The target was a HIRAN domain-containing protein from Bacteroidota: MVNQHYATFYIAGFTYWDGLDVFDELRVGMELRLEAEPLNGYDPNAVKILFHDTLLGYVPREANENLAKFLQLGHTELFSAKISRINPEAHPEKQICVTVKINKKERE

The starting binder was a 115-residue nanobody: QLQLVESGGGLVQAGGSMRLSCAASRNISGYIMGWHRQAPGKQRELVAKIIGDTTNYADSVKGRFTISRDNTKNTVYLQMNSLKVEDTAVYYCAAHLISSEDDYWGQGTQVTVSS

The two are predicted to dock like this:
């Protein structure tokens, strides 16, 4: 069995954070880091999307609840997030598409 | 549905001041409210944002621009002081909920700074 698709989405709030500082470095297929932000006063299910230490934005609410639960419990290796599409000509909030997959657990 | 309407743009001499307003059609509590700008040939960039009472600014405008909000009027302001020719752009008001794929934008207001 291969890794299973979890969600594909545009990065929420891409222009409100630091993504434009690194835009020219972003490539399809690059792995991004997901980090739960449970103390976020506006969304306790918030999940940050980072390129190295640069905040690109957030996983949208439609996809963040289950991610947040698992990440908050320390299951950071369960998911992989990769850039699946970049469109510099699109609306500013629709330029970076991310696909998250659920990783197959290695057997011993 | 949230509608945003900018006003207050125009022509100003370098070193001058200008105040932009953004009227929202309903309650803006809970939104990140932001001012973005787009100069010809450049990507649209965030200039200032406000979440609750917390404000942040692009390095290029720190100390010169102030974002504020009046929730009783559902209005956000951008006070721009010590204007430079480099500040010339279309300025857009935007509203964003954290983790939302949707956001709301005004039509933009032109700010032109002449030397």
């Amino acid at each position: 069995m291969v890794n299973q698709h979890y969600a594909t989405f545009y990065i929420a709030g891409f222009t409100y954070w630091d993504g434009l500082d690194v835009f020219d470095e972003l490539r399809v297929g690059m792995e991004l880091r997901l980090e739960a932000e449970p103390l976020n006063g506006y969304d306790p299910n918030a999940v940050k999307i980072l390129f190295h230490d640069t905040l690109l934005g957030y996983v949208p609410r439609e996809a963040n609840e289950n991610l947040a639960k698992f990440l908050q419990l320390g299951h950071t290796e369960l998911f992989s997030a990769k850039i699946s599409r970049i469109n510099p000509e699109a609306h500013p909030e629709k330029q970076i598409c991310v696909t998250v997959k659920i990783n197959k657990k290695e057997r011993e | 549905q949230l509608q945003l309407v900018e006003s207050g743009g125009g022509l100003v001499q370098a070193g001058g001041s200008m105040r932009l307003s953004c009227a929202a059609s309903r309650n803006i509590s809970g939104y990140i409210m932001g001012w973005h700008r787009q100069a010809p040939g450049k990507q649209r960039e965030l200039v200032a944002k406000i979440i609750g009472d917390t404000t942040n600014y692009a390095d290029s405008v720190k100390g010169r621009f102030t974002i504020s909000r009046d929730n009783t009027k559902n209005t956000v302001y951008l006070q721009m002081n010590s204007l430079k020719v480099e500040d010339t752009a279309v300025y857009y008001c935007a509203a964003h909920l954290i983790s939302s794929e949707d956001d709301y934008w005004g039509q933009g207001t032109q700010v032109t700074v002449s030397s």

The site was built mostly from loops, with the target's aromatic Y16, W17, Y42 and Y58 alongside its charged D43, R61, E62 and E93. The nanobody met it with all three CDRs and part of its framework. Numbering is sequential along each chain and follows no antibody scheme. All structures and binding effects here were computed rather than measured, and may be mistaken. Each trial was compared with the parent, the best design up to that point.

Introduced into CDR3, S99T lowered the predicted affinity. The serine had hydrogen-bonded to target D43, rested against P60 and R61, and paired its backbone with that of R61. Threonine keeps the hydroxyl, so its extra methyl may have been hard to accommodate, though the variant gave no reliable pose to check.

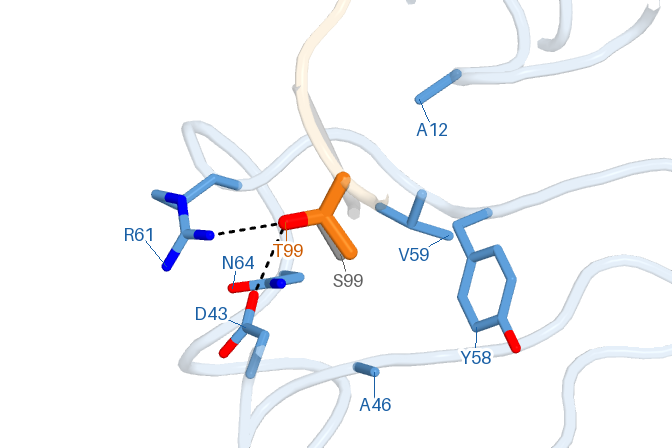
S99T near target D43, Y58 and R61, with the old side chain gray, the new one orange and target residues blue. Here and below, any dashes link polar atoms that lie close in one sampled model; the description keeps to bonds found in a majority of the models.

The I98L variant came next, and its modelled binding was weaker than the parent's. Isoleucine had lain against target Y42 and Y58, with a backbone hydrogen bond to R61. The leucine variant could not be placed with confidence. Since the two side chains are the same size, shape probably mattered.

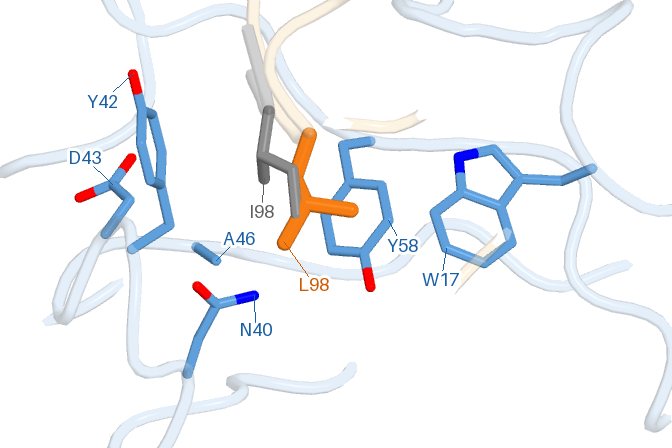
I98L beside target W17, Y42 and Y58.

Compared with the parent, the binder carrying H96W in CDR3 showed a gain in predicted affinity. Tryptophan kept the histidine's contacts with target A12, G13 and Y16 and also reached W17 and Y58, suggesting that the larger ring covered this aromatic patch better. Binder A94 and D103 gained packing against target Y16, and D103 a hydrogen bond to it, while binder I32, E101 and W105 lost packing against target Y16, P60 and H91, respectively. H96W was carried forward.

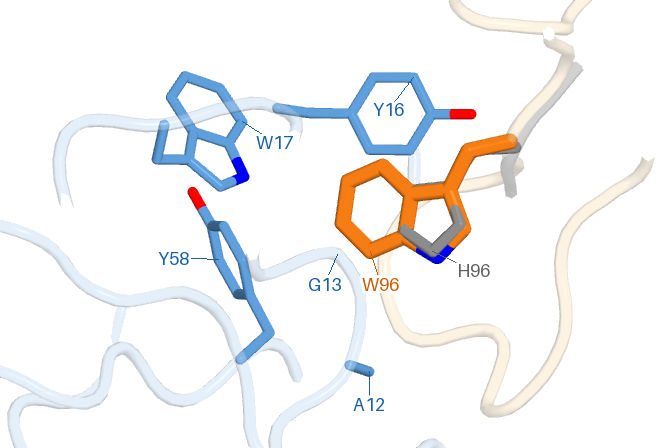
H96W among target A12, G13, Y16, W17 and Y58.

Under S99W, the computed interface became far weaker. In the new parent, serine still bonded to target D43 and the R61 backbone. No dependable pose emerged with tryptophan, whose bulk would be expected to disrupt so close an approach.

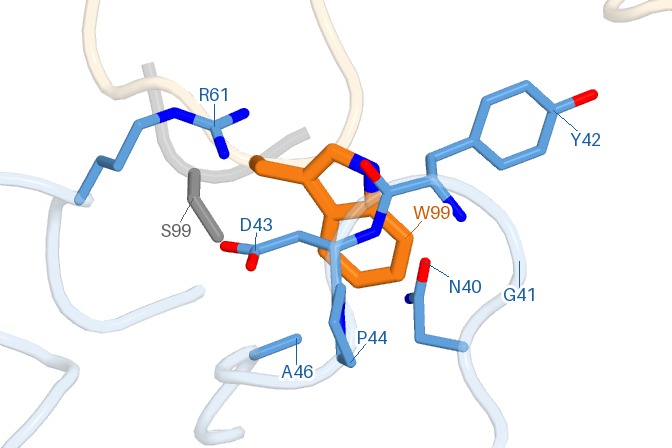
S99W laid onto the earlier design's pose, near target Y42, D43 and R61.

When S99F was introduced, predicted binding weakened sharply, leaving the pose uncertain. Phenylalanine cannot replace the serine's hydrogen bond to target D43, and its ring probably crowded the backbone pairing with R61.

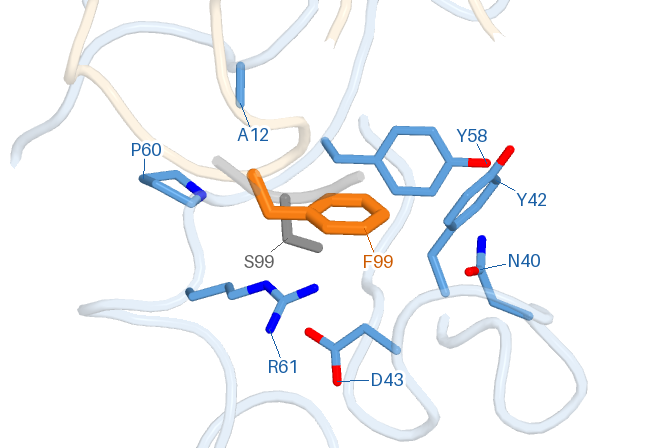
S99F near target D43, Y58, P60 and R61.

Placed in CDR3, E101M severely compromised the predicted affinity. The glutamate had sat close to the like charge of target E62, so a neutral residue might have offered relief. The parent's contacts did not explain the loss, and the variant gave no trustworthy structure.

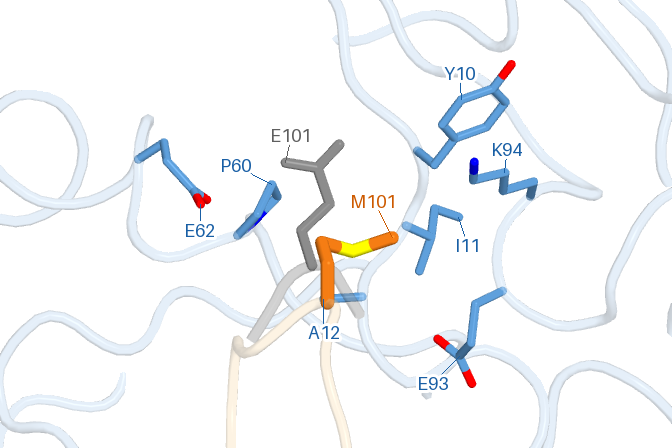
E101M near target Y10, P60, E62 and K94.

For the S99M variant, computed binding was far weaker than the parent's, with no well-defined pose. Methionine is flexible, but it is still much longer than serine and has no hydroxyl for target D43. Flexibility apparently could not compensate.

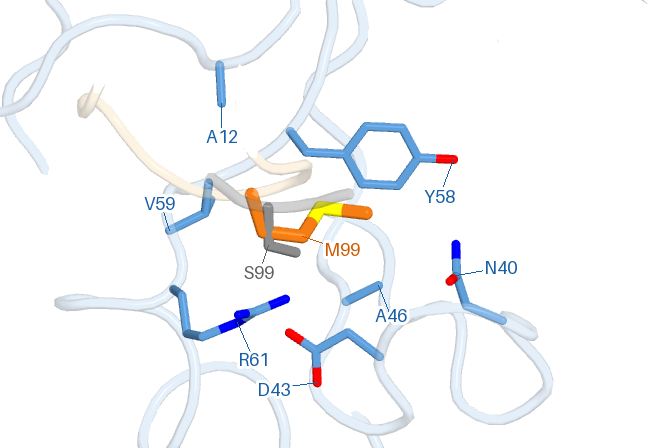
S99M near target D43, A46, Y58 and R61.

Relative to the parent, the binder carrying S99L showed a large loss of predicted affinity. Its contacts could not be assigned, but leucine would put a branched hydrocarbon where a hydroxyl had met the carboxylate of target D43, a likely mismatch in both size and polarity.

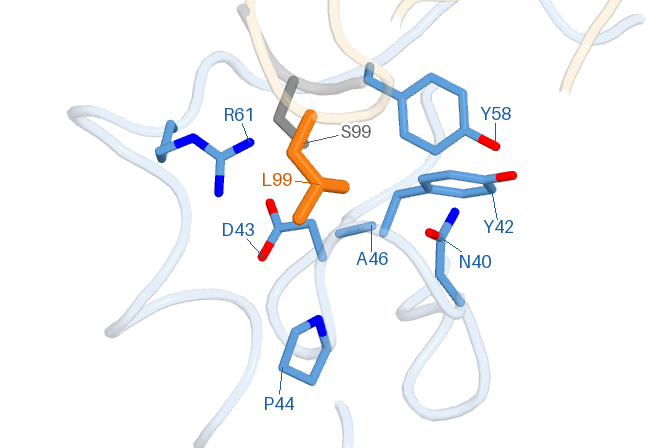
S99L laid onto the earlier design's pose, near target N40, D43 and R61.

With I51L in CDR2, the modelled interface became much weaker. Isoleucine had leaned on target Y42, and the variant had no convincing pose. Moving the branch point may have spoiled the fit against that ring, although this contact hardly explains so large an effect.

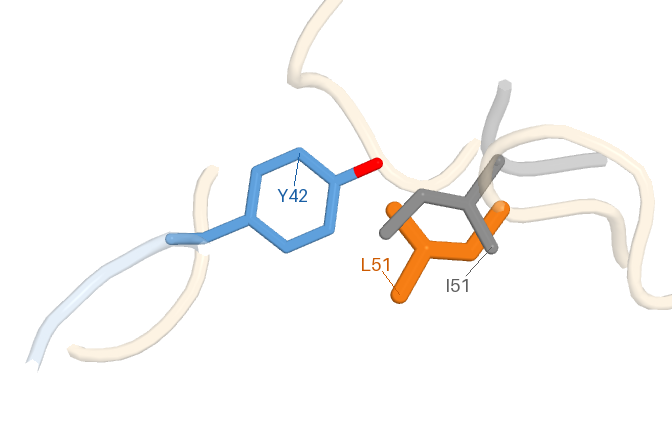
I51L beside target Y42.

When I98M was introduced, predicted binding improved greatly. Methionine kept the packing against target Y42 and Y58 and extended it to N40 and D43. The backbone hydrogen bond to target R61 was absent from this model, while the backbone of binder G52 gained one to Y42. An unbranched chain could plausibly thread farther along the tyrosines than either isoleucine or leucine. I98M joined H96W in the parent.

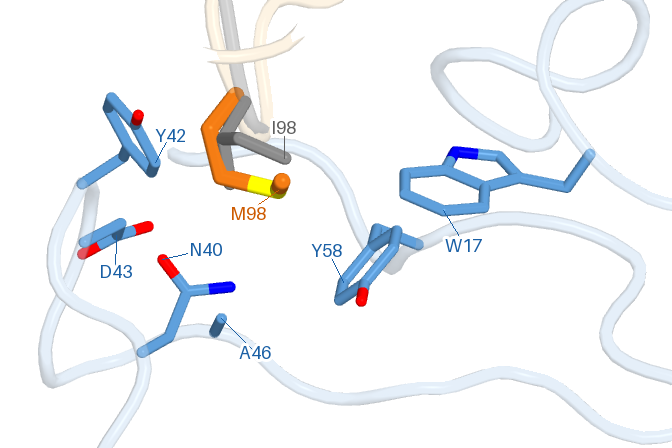
I98M among target N40, Y42, D43 and Y58.

Introduced into that parent, M98S gave a much lower predicted affinity and an unresolved pose. Serine was presumably too short and polar to replace the methionine's packing across target N40, Y42, D43 and Y58.

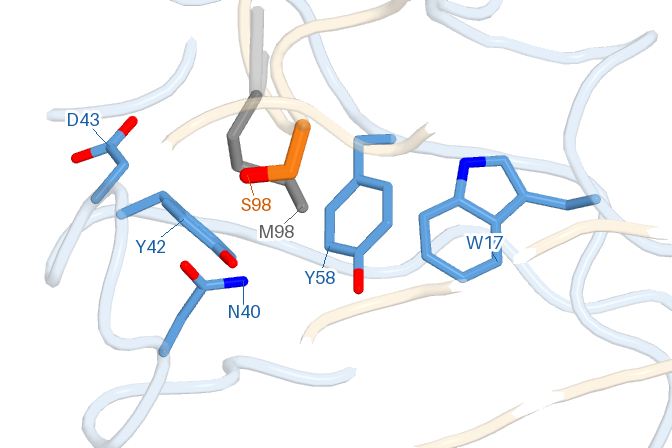
M98S among target W17, N40, Y42, D43 and Y58.

The G52K variant, altered in CDR2, was predicted to bind more weakly than the parent. Lysine lay against target Y42, but the glycine's backbone hydrogen bond to that residue disappeared, as did the contact between binder M98 and target D43. The new packing seemingly did not repay those losses.

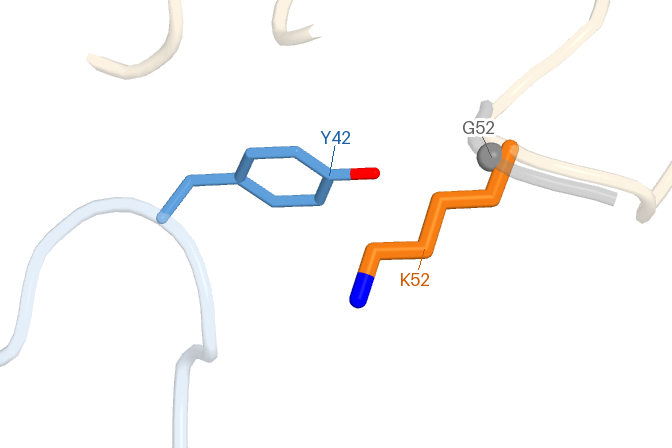
G52K beside target Y42.

Against the parent, the binder carrying I32E in CDR1 showed a steep drop in computed affinity. Isoleucine had only grazed target Y16 and W17, and the variant could not be positioned reliably. Lost packing seems insufficient as a cause, so the cost may have come from partly burying a charge beside those rings.

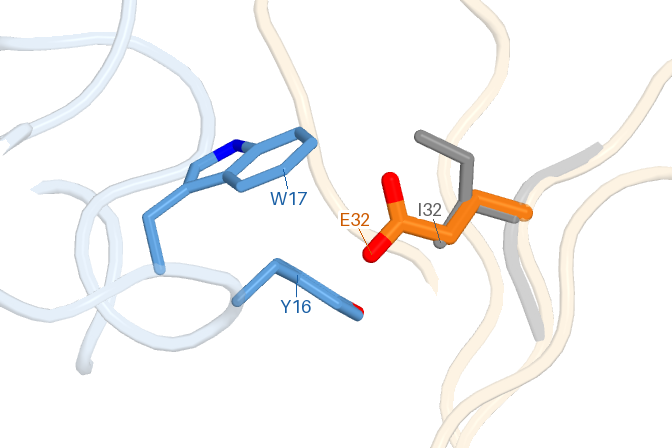
I32E laid onto the earlier design's pose, beside target Y16 and W17.

Under S100I in CDR3, the predicted interface weakened greatly. Serine had made only glancing contact with target A12, G13 and E93, which leaves the result largely unexplained. A bulky, β-branched residue might have distorted the loop next to binder S99, but there was no firm pose to confirm it.

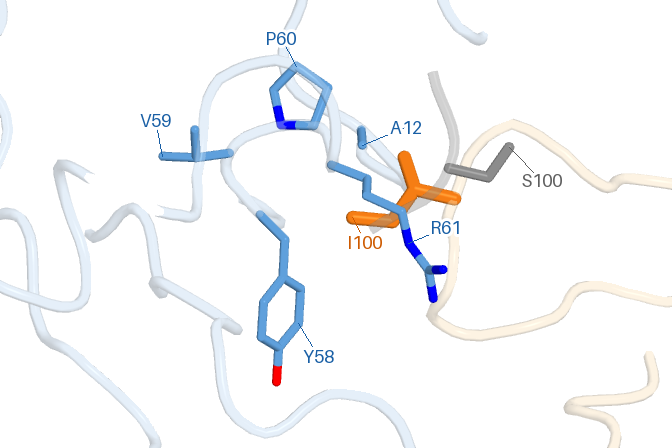
S100I near target A12, Y58, P60 and R61.

When E101S was introduced, modelled binding improved. The like-charge encounter with target E62 became a hydrogen bond, and binder I32 settled against target W17. Binder G52 lost its hydrogen bond to target Y42, and binder D102 its salt bridge to target K94. Because methionine had also removed the charge and fared badly, the benefit probably depended on a small polar partner for E62. E101S was retained.

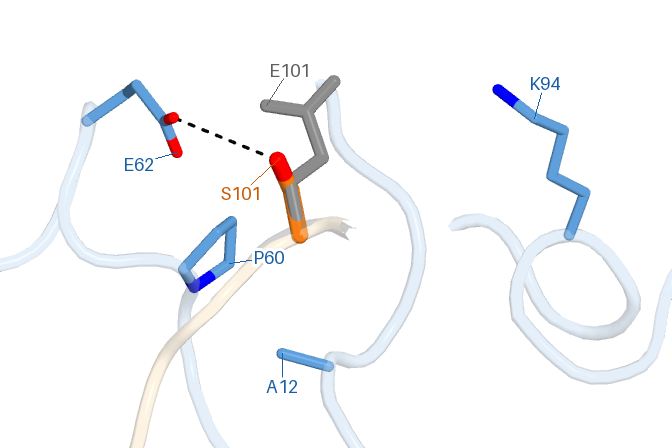
E101S near target P60, E62 and K94.

Introduced into this updated parent, S99F again cut the predicted affinity severely and yielded no credible pose. Serine had still been bonded to target D43 and the R61 backbone, and the change two residues away apparently made a ring no easier to accept.

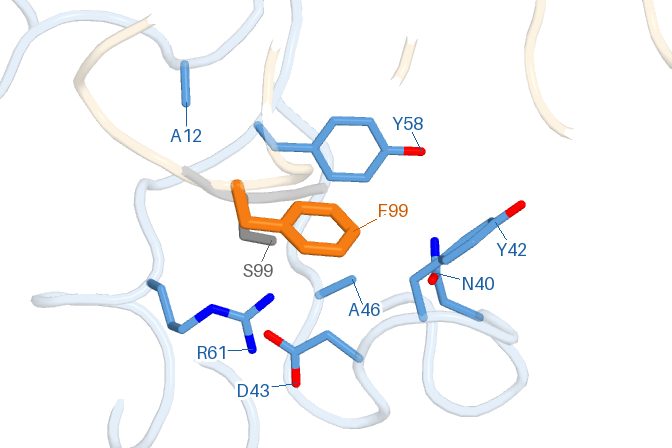
S99F near target Y42, D43, Y58 and R61.

The best design overall carried H96W, I98M and E101S, and was predicted to bind far better than the start, in a confidently modelled pose: QLQLVESGGGLVQAGGSMRLSCAASRNISGYIMGWHRQAPGKQRELVAKIIGDTTNYADSVKGRFTISRDNTKNTVYLQMNSLKVEDTAVYYCAAWLMSSSDDYWGQGTQVTVSS

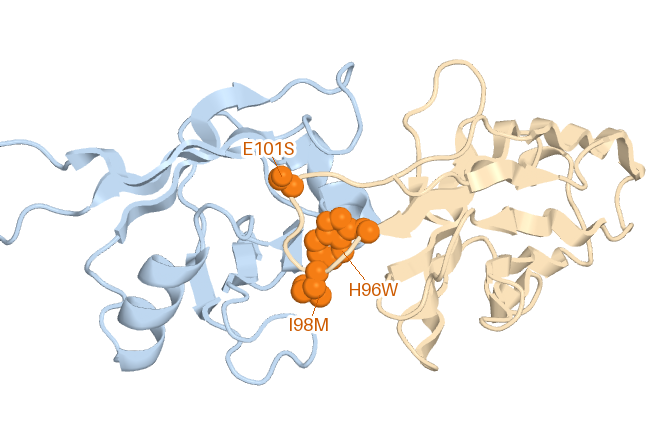
The whole final complex, with the target pale blue, the binder pale orange and the side chains changed by H96W, I98M and E101S as orange spheres.

For this target, the predictions favored a CDR3 that combined broad packing with small hydrogen-bonding residues. Binder position 96 did better with a large aromatic spanning target A12, G13, Y16, W17 and Y58. Position 98 preferred a long, unbranched hydrophobe, which in the final model touched target W17, N40, Y42 and Y58 and again made a backbone hydrogen bond to R61. Serine suited position 99, against target D43 and R61, and position 101, facing target E62. Around this loop, binder H36, L46, K49, A94 and D103 engaged target Y16, binder I32 and K49 met W17, and binder I51 met Y42.

The predictions argued against enlarging binder S99, even to threonine, and against leucine or serine at 98, methionine or an acid at 101, glutamate at 32, lysine at 52 and isoleucine at 100. Even exchanging isoleucine for leucine was disfavored at both 51 and 98, which suggests that around target Y42 the shape of a side chain counted as well as its hydrophobicity.